A nanobody against a ricin B lectin domain

How do you cover an exposed patch of hydrophobic side chains when charged groups sit right beside it? That is the problem posed by this site on a ricin B lectin domain-containing protein from Streptomycetaceae. Its strands and loops mix leucine, valine and tyrosine with acids and bases, which are costly to take out of water without a partner.

Here is the target: MAQLESGLYTIQSGDARIGRARHEALDLSPKAVFANTDDQEAVWLVEAYPNNHYRLYAKGAPTAVEDLQPAGPLVSLLLDQGDAPEWELIPVDGVPDTYRIKSPQGSSWTVLEPGRQSRIEVIPVLEGSTAFTFARIGR

And here is our starting nanobody: QVQLQESGGGLVQAGGSLRLSCAASGNTRIIYVMGWYRQAPGKEREFVAAIFRSGSPVYADSVKGRFTISRDNAKNTVYLQMNSLKPEDTAVYYCASNIYTYWGQGTQVTVSS

Co-folded model of the target and the binder:
Amino acid sequence: MAQLESGLYTIQSGDARIGRARHEALDLSPKAVFANTDDQEAVWLVEAYPNNHYRLYAKGAPTAVEDLQPAGPLVSLLLDQGDAPEWELIPVDGVPDTYRIKSPQGSSWTVLEPGRQSRIEVIPVLEGSTAFTFARIGR
Amino acid sequence: QVQLQESGGGLVQAGGSLRLSCAASGNTRIIYVMGWYRQAPGKEREFVAAIFRSGSPVYADSVKGRFTISRDNAKNTVYLQMNSLKPEDTAVYYCASNIYTYWGQGTQVTVSS
């Protein structure tokens, strides 16, 4: 049973780096999370919880579905009032450090346009949800 | 804006101990994780330790078992207890919040043999 440790990571889907944009508005509104981000440092913080559940932090702020809906674009909540979920990481059989990422409502992180910078969508999928590879950094 | 102020650096003999503090001020409700990085002359800045708001810590392999990070949420302050110090721990230690979004000015730690 693969278990991800708490720590600093990069996240990729194939060759697509996942993260918040390099340049963002300076306000405290929720920030979009992209596949193929232009941020070369796109560092994630992973906080492990029981039962293969995790909080995932982009640029240090926890992630959630926009407007806390059951499905929609993934955002980083700069002002989280306890609403950011614990994501379930489901290992991809036979592929190390690679997971499907599922919300408590059953929606999955999905890259719909893998060839360009695009928002991560958290949507219901039955099969073939996007796989994400976590690489530990900070030694 | 968040401001971070380190303190507690200094000169210590090998095998000794030192405690660093980092006080956060400003809009501290946006801080979910605080931690420490260090940079020795001529080397890249490296991760040392971090602590989540929950109190859960993360350590670099090189300091695990010797360093302890802790958090006082009431004071918005993070501490790094450094025991069994070695000359290779000599560096400028930087406090950081939310990984590397906000940085302090750094505090020098020098470990003499």

Every structure and every change in binding here is computed, not measured. Numbering runs sequentially along each chain, with no antibody scheme.

At the start, the binder's CDR1 reaches the target around P62 and L78, CDR2 lies against the strand bearing L45 and E47, and CDR3 meets V43 and G60. Each variant is made from, and compared with, the best design so far: the incumbent.

Variant 1. With S54->A, affinity is predicted to fall sharply. In the incumbent, this CDR2 serine hydrogen-bonds to the target's E47. Alanine lacks the hydroxyl, and the variant cannot be placed reliably on the target. The likely lesson is that this carboxylate needs a polar partner when the binder covers it. We keep serine.

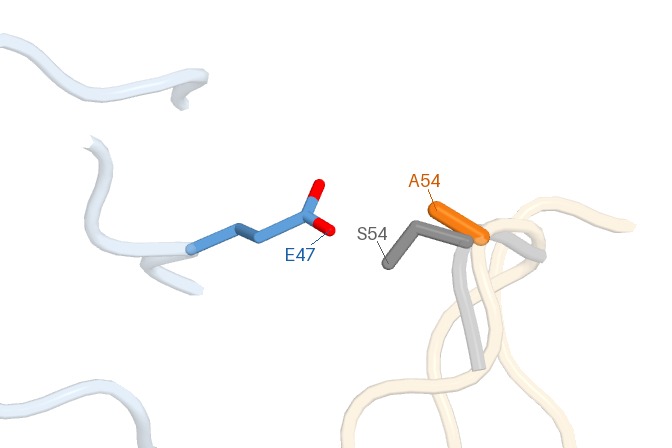
S54->A laid onto the incumbent's pose beside target E47, with the old side chain gray, the new one orange and the target's residues blue. Dashes in these pictures mark polar contacts in a single prediction; the text goes by what most predictions agree on, which may be fewer bonds.

Variant 2. Judged against the incumbent, Y32->A has about the same predicted hold. This CDR1 tyrosine rests against target Y57, A61, P62, L78 and D80, and hydrogen-bonds to the backbone of L78 and D80. Alanine retains only Y57. However, binder R53 and the backbone of I30 now hydrogen-bond to target Q81, and binder V33 reaches target Y57, which may compensate. With no gain, tyrosine stays.

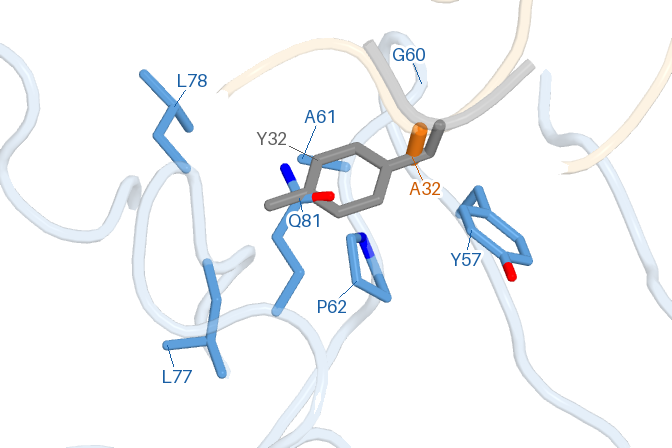
Y32->A among target Y57, P62, L78 and Q81.

Variant 3. Versus the incumbent, Y32->D is expected to be a far weaker binder. Tyrosine's packing and backbone hydrogen bonds give way to an uncertain pose. Since alanine is tolerated, losing the ring is not explanation enough. More plausibly, a carboxylate is unwelcome against nonpolar surface and near the target's D80.

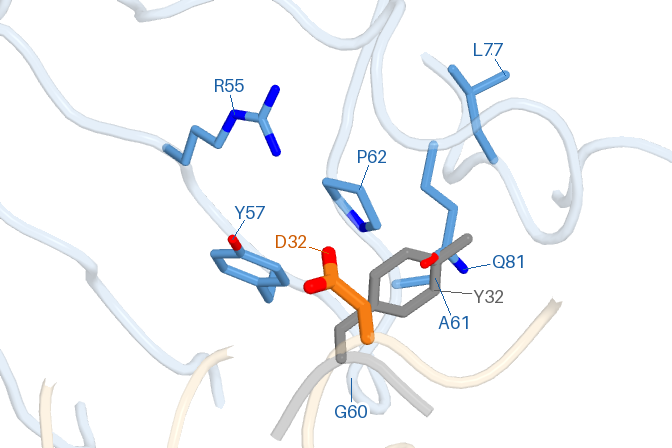
Y32->D with target R55, Y57, P62 and Q81.

Variant 4. For Y32->R, the affinity forecast points steeply down. Again no dependable arrangement replaces the tyrosine's contacts, so positive charge does no better, despite target D80 nearby. We can infer that the surface around target Y57 and P62 accommodates either charge poorly.

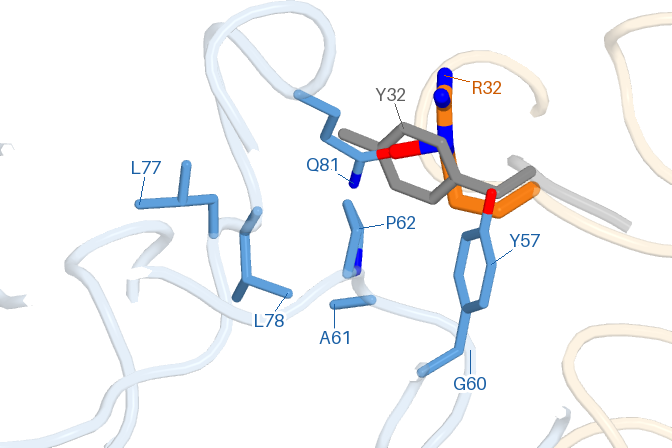
Y32->R beside target Y57, P62 and L78.

Variant 5. Introducing F52->W greatly lowers predicted affinity. This CDR2 phenylalanine lies across target L45, V46, E47 and Y57, and with tryptophan no convincing complex emerges. Both are aromatic, so perhaps the larger ring is the wrong shape for the space.

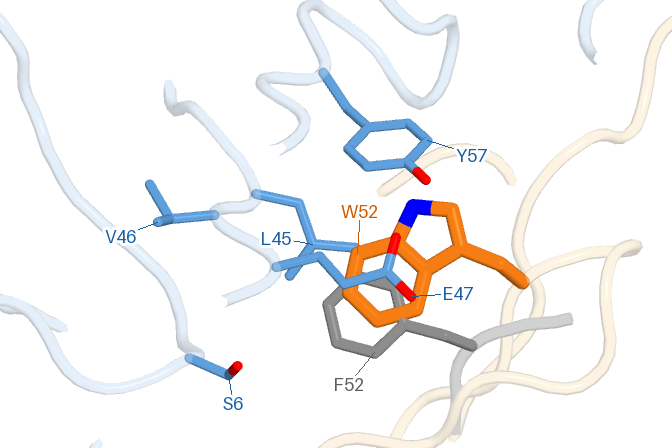
F52->W against target L45, V46, E47 and Y57.

Variant 6. With R29->L/V58->D, we expect affinity to drop a long way. Binder R29, in CDR1, leans on target L79, while V58, in CDR2, covers target S6 and G7. The variant's placement is uncertain. Aspartate may pay for shedding water against that uncharged stretch, but this pair alone cannot apportion the blame.

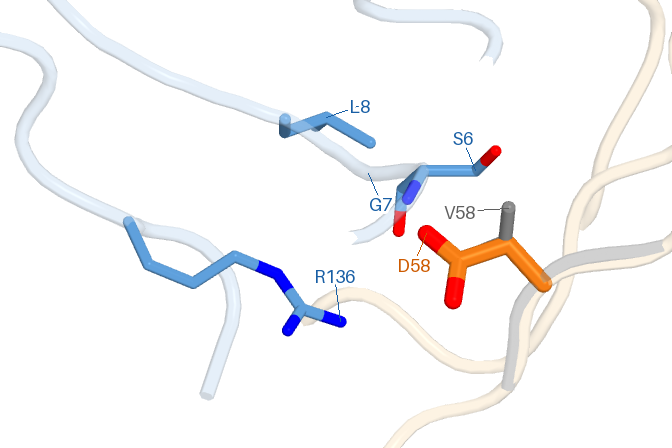
V58->D laid onto the incumbent's pose near target S6, G7, L8 and R136.

Variant 7. Judged against the incumbent, F52->H/I99->V has a much looser modelled grip. Both original side chains touch target L45, with I99 of CDR3 also meeting target V43 and G60. We have no trustworthy new pose. A more polar ring and a shorter aliphatic chain could each weaken the hydrophobic cover.

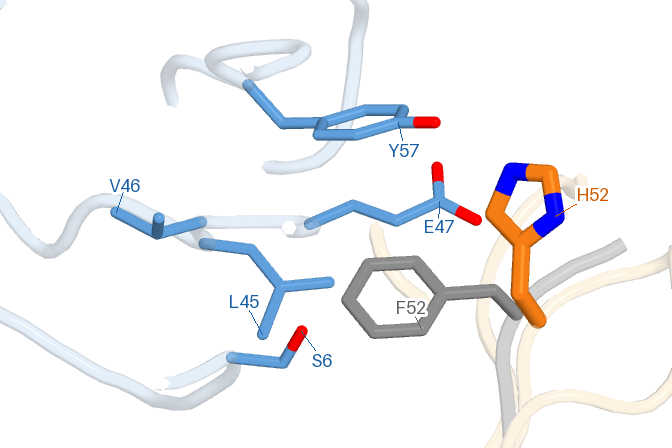
F52->H laid onto the incumbent's pose over target L45, V46, E47 and Y57.

Variant 8. Versus the incumbent, F52->S/Y100->E is predicted to be the weaker binder. Serine removes the ring from the target's L45 strand, and glutamate puts a charge where a CDR3 tyrosine meets target V43. Either could hurt. With the pose unresolved, contacts cannot tell us why the loss is milder than in the other F52 variants.

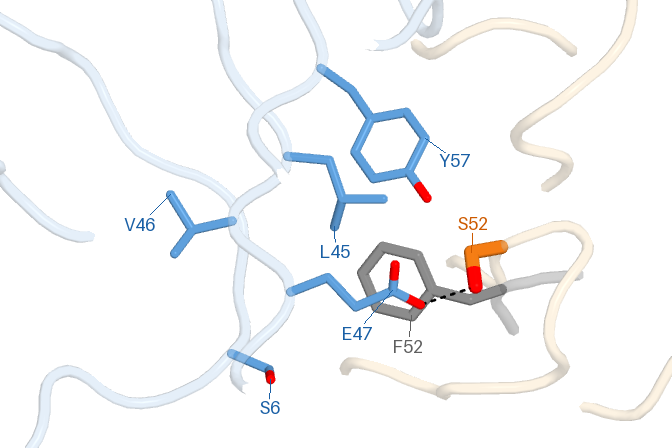
F52->S facing target L45, V46, E47 and Y57.

Variant 9. For R29->L alone, computed affinity goes down. Arginine lies against target L79, so leucine might seem a natural partner, yet no reliable pose results and the contacts offer no explanation. This loss is smaller than in variant 6, suggesting that V58->D adds damage of its own. Our starting design remains the incumbent.

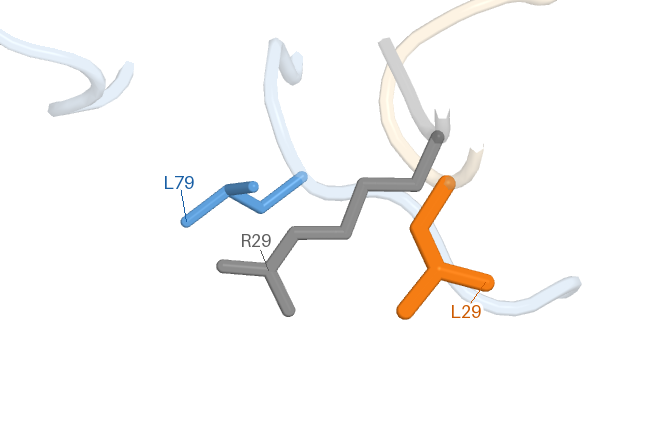
R29->L next to target L79.

Variant 10. Introducing S56->N raises predicted affinity. This CDR2 serine only grazes target E47, whereas asparagine hydrogen-bonds to it. The longer side chain probably brings a donor within reach of the carboxylate, which agrees with what we saw at binder position 54. This becomes the incumbent.

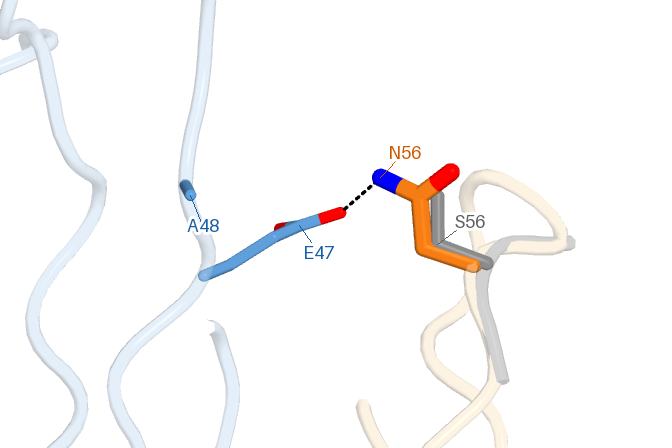
S56->N beside target E47 and A48.

Variant 11. With V58->A/T101->E, affinity is expected to increase. Alanine keeps target S6 but gives up G7, and position 101 in CDR3 only brushes target K59, before and after. Elsewhere, binder V33 gains target Y57, the backbone of binder Y59 hydrogen-bonds to target R136, and binder D61 approaches the like-charged target E5. Binder Y32 and F47 lose target A61 and G138 respectively, and binder Y100 loses a hydrogen bond to the target's E41 backbone. The interface seems to resettle, so we cannot credit either mutation alone. Both are carried forward.

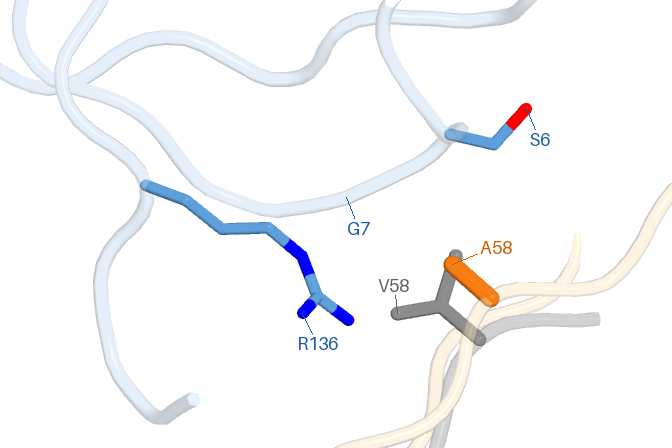
V58->A near target S6, G7 and R136.

Variant 12. Judged against the new incumbent, Y32->H/F52->H has a far looser predicted hold. The original rings both touch target Y57, and the tyrosine also bonds to the backbone of target L78 and D80. With histidines, no credible pose appears. Smaller, more polar rings may suit this surface poorly, although neither mutation is tested alone.

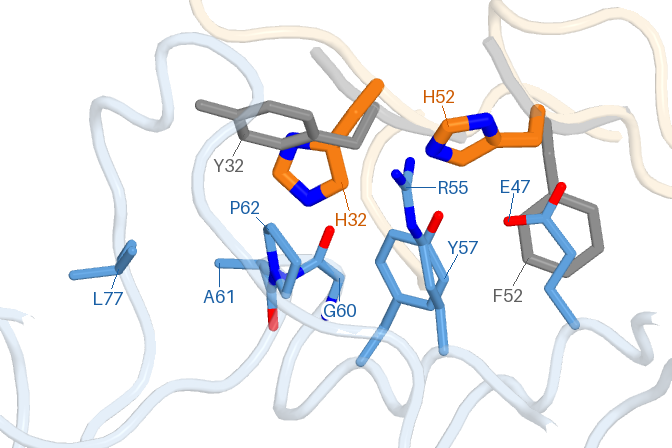
Y32->H/F52->H laid onto the incumbent's pose around target E47, Y57 and P62.

Variant 13. Versus the incumbent, V33->L/F52->L is computed to be much the weaker binder. V33 of CDR1 shares target L45 and Y57 with F52, and the variant finds no well-defined position. Both replacements are hydrophobic, so greasiness alone appears insufficient. Extra bulk at 33, loss of the flat ring at 52, or both may spoil the fit.

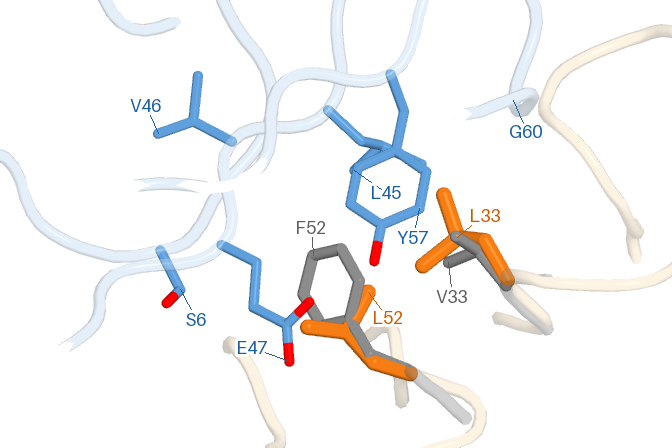
V33->L/F52->L laid onto the incumbent's pose by target L45, E47, Y57 and G60.

Variant 14. For I30->L, the affinity forecast is essentially flat. In the incumbent, this CDR1 isoleucine skims target L28, L78 and L79, while leucine settles against L28. Swapping isomers at such a light contact probably buries little extra surface. We keep isoleucine.

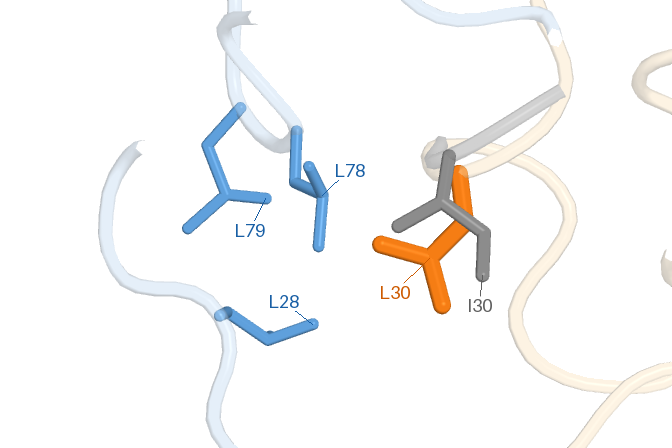
I30->L among target L28, L78 and L79.

Variant 15. Introducing N98->G improves modelled affinity. This CDR3 asparagine sits against target G60, whereas glycine makes only glancing contact with K59 and G60. Meanwhile binder V33 shifts from target Y57 to G60. Removing the side chain may give its neighbours room, though the contacts do not clearly explain the gain. The glycine joins the incumbent.

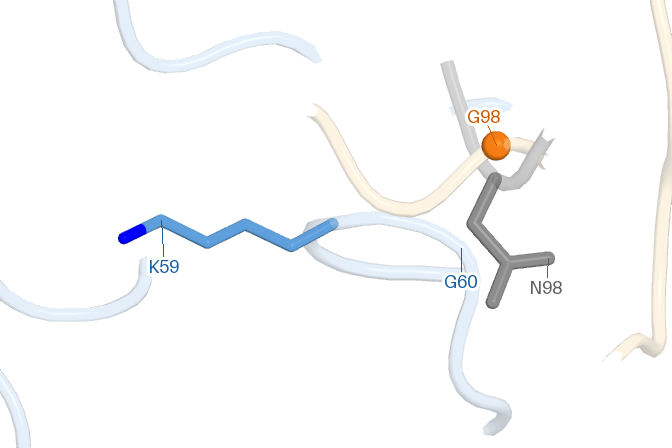
N98->G beside target K59 and G60.

Variant 16. With Y100->G, affinity is predicted to rise. By now this tyrosine hardly reaches target E41 and K59, and glycine makes no lasting contact. But look next door: binder I99 picks up target L45 and K59, and binder V33 returns from target G60 to Y57. A less bulky, more flexible CDR3 plausibly lets these hydrophobic residues seat better. We carry this forward.

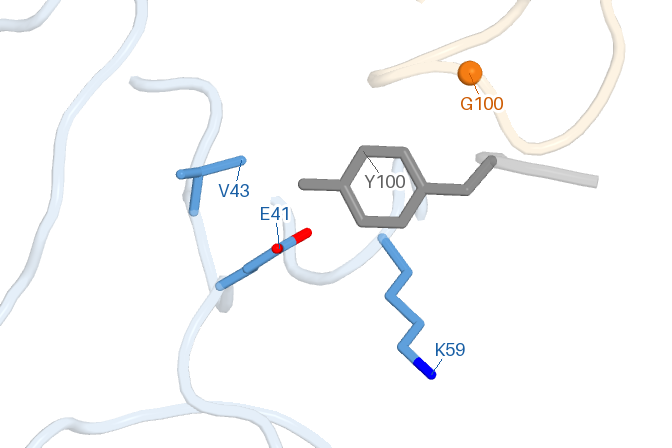
Y100->G with target E41, V43 and K59.

Variant 17. Judged against the incumbent, Y32->V/Y59->F has a far looser computed grip. Valine touches target Y57 and Q81, losing the tyrosine's contacts with P62, L78 and D80, hydrogen bonds included. In CDR2, F59 preserves the backbone hydrogen bond to target R136. That casts suspicion on position 32, yet alanine is tolerated there in the starting design. Valine's branching, the resettled interface or the missing hydroxyl at 59 could each matter. Neither mutation is kept.

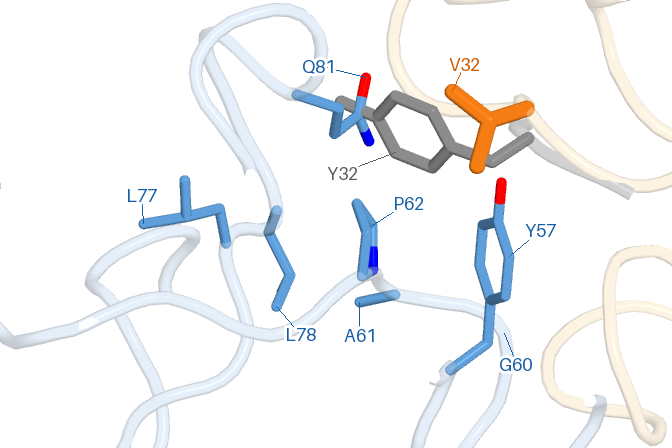
Y32->V among target Y57, P62, L78 and Q81.

The best design overall is therefore variant 16, carrying S56->N/V58->A/N98->G/Y100->G/T101->E. It is predicted to bind far better than the start, and its interface is modelled with confidence.

Here is its sequence: QVQLQESGGGLVQAGGSLRLSCAASGNTRIIYVMGWYRQAPGKEREFVAAIFRSGNPAYADSVKGRFTISRDNAKNTVYLQMNSLKPEDTAVYYCASGIGEYWGQGTQVTVSS

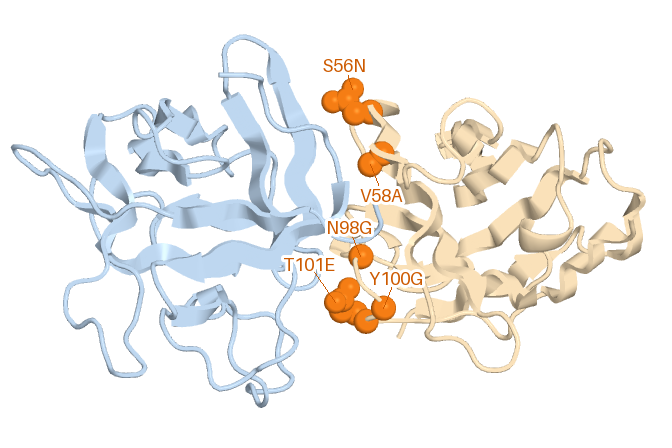
The whole final complex, with the target pale blue, the binder pale orange and the side chains that differ from the start as orange spheres.

So what does this target want? At the centre, the predictions favor closely fitted hydrophobic cover for target V43, L45 and Y57, supplied by binder V33, F52 and I99. Every variant that replaces F52 fares worse, although only tryptophan is tested alone. Binder Y32 extends the cover and bonds to the backbone of target L78 and D80, with alanine the only replacement seen to break even. Beside this patch, target E47 is best met by neutral hydrogen-bond donors, binder S54 and N56.

Around that centre, the predictions favor glycine on both sides of binder I99, arginine at 29, and A58 together with E101, which finally rests against target K59. The framework takes part too: binder F47 touches target L8, while binder D61 and K64 form salt bridges with target R136 and E5 respectively, though each also lies near a like charge and none of these positions is tested.

What the predictions discourage is charge at binder position 32, a larger ring at 52, loss of the hydroxyl at 54, leucine at 29 and probably aspartate at 58. They favor keeping the shape of the hydrophobic centre, giving the neighbouring glutamate its donors, and trimming the CDR3 side chains that flank the isoleucine.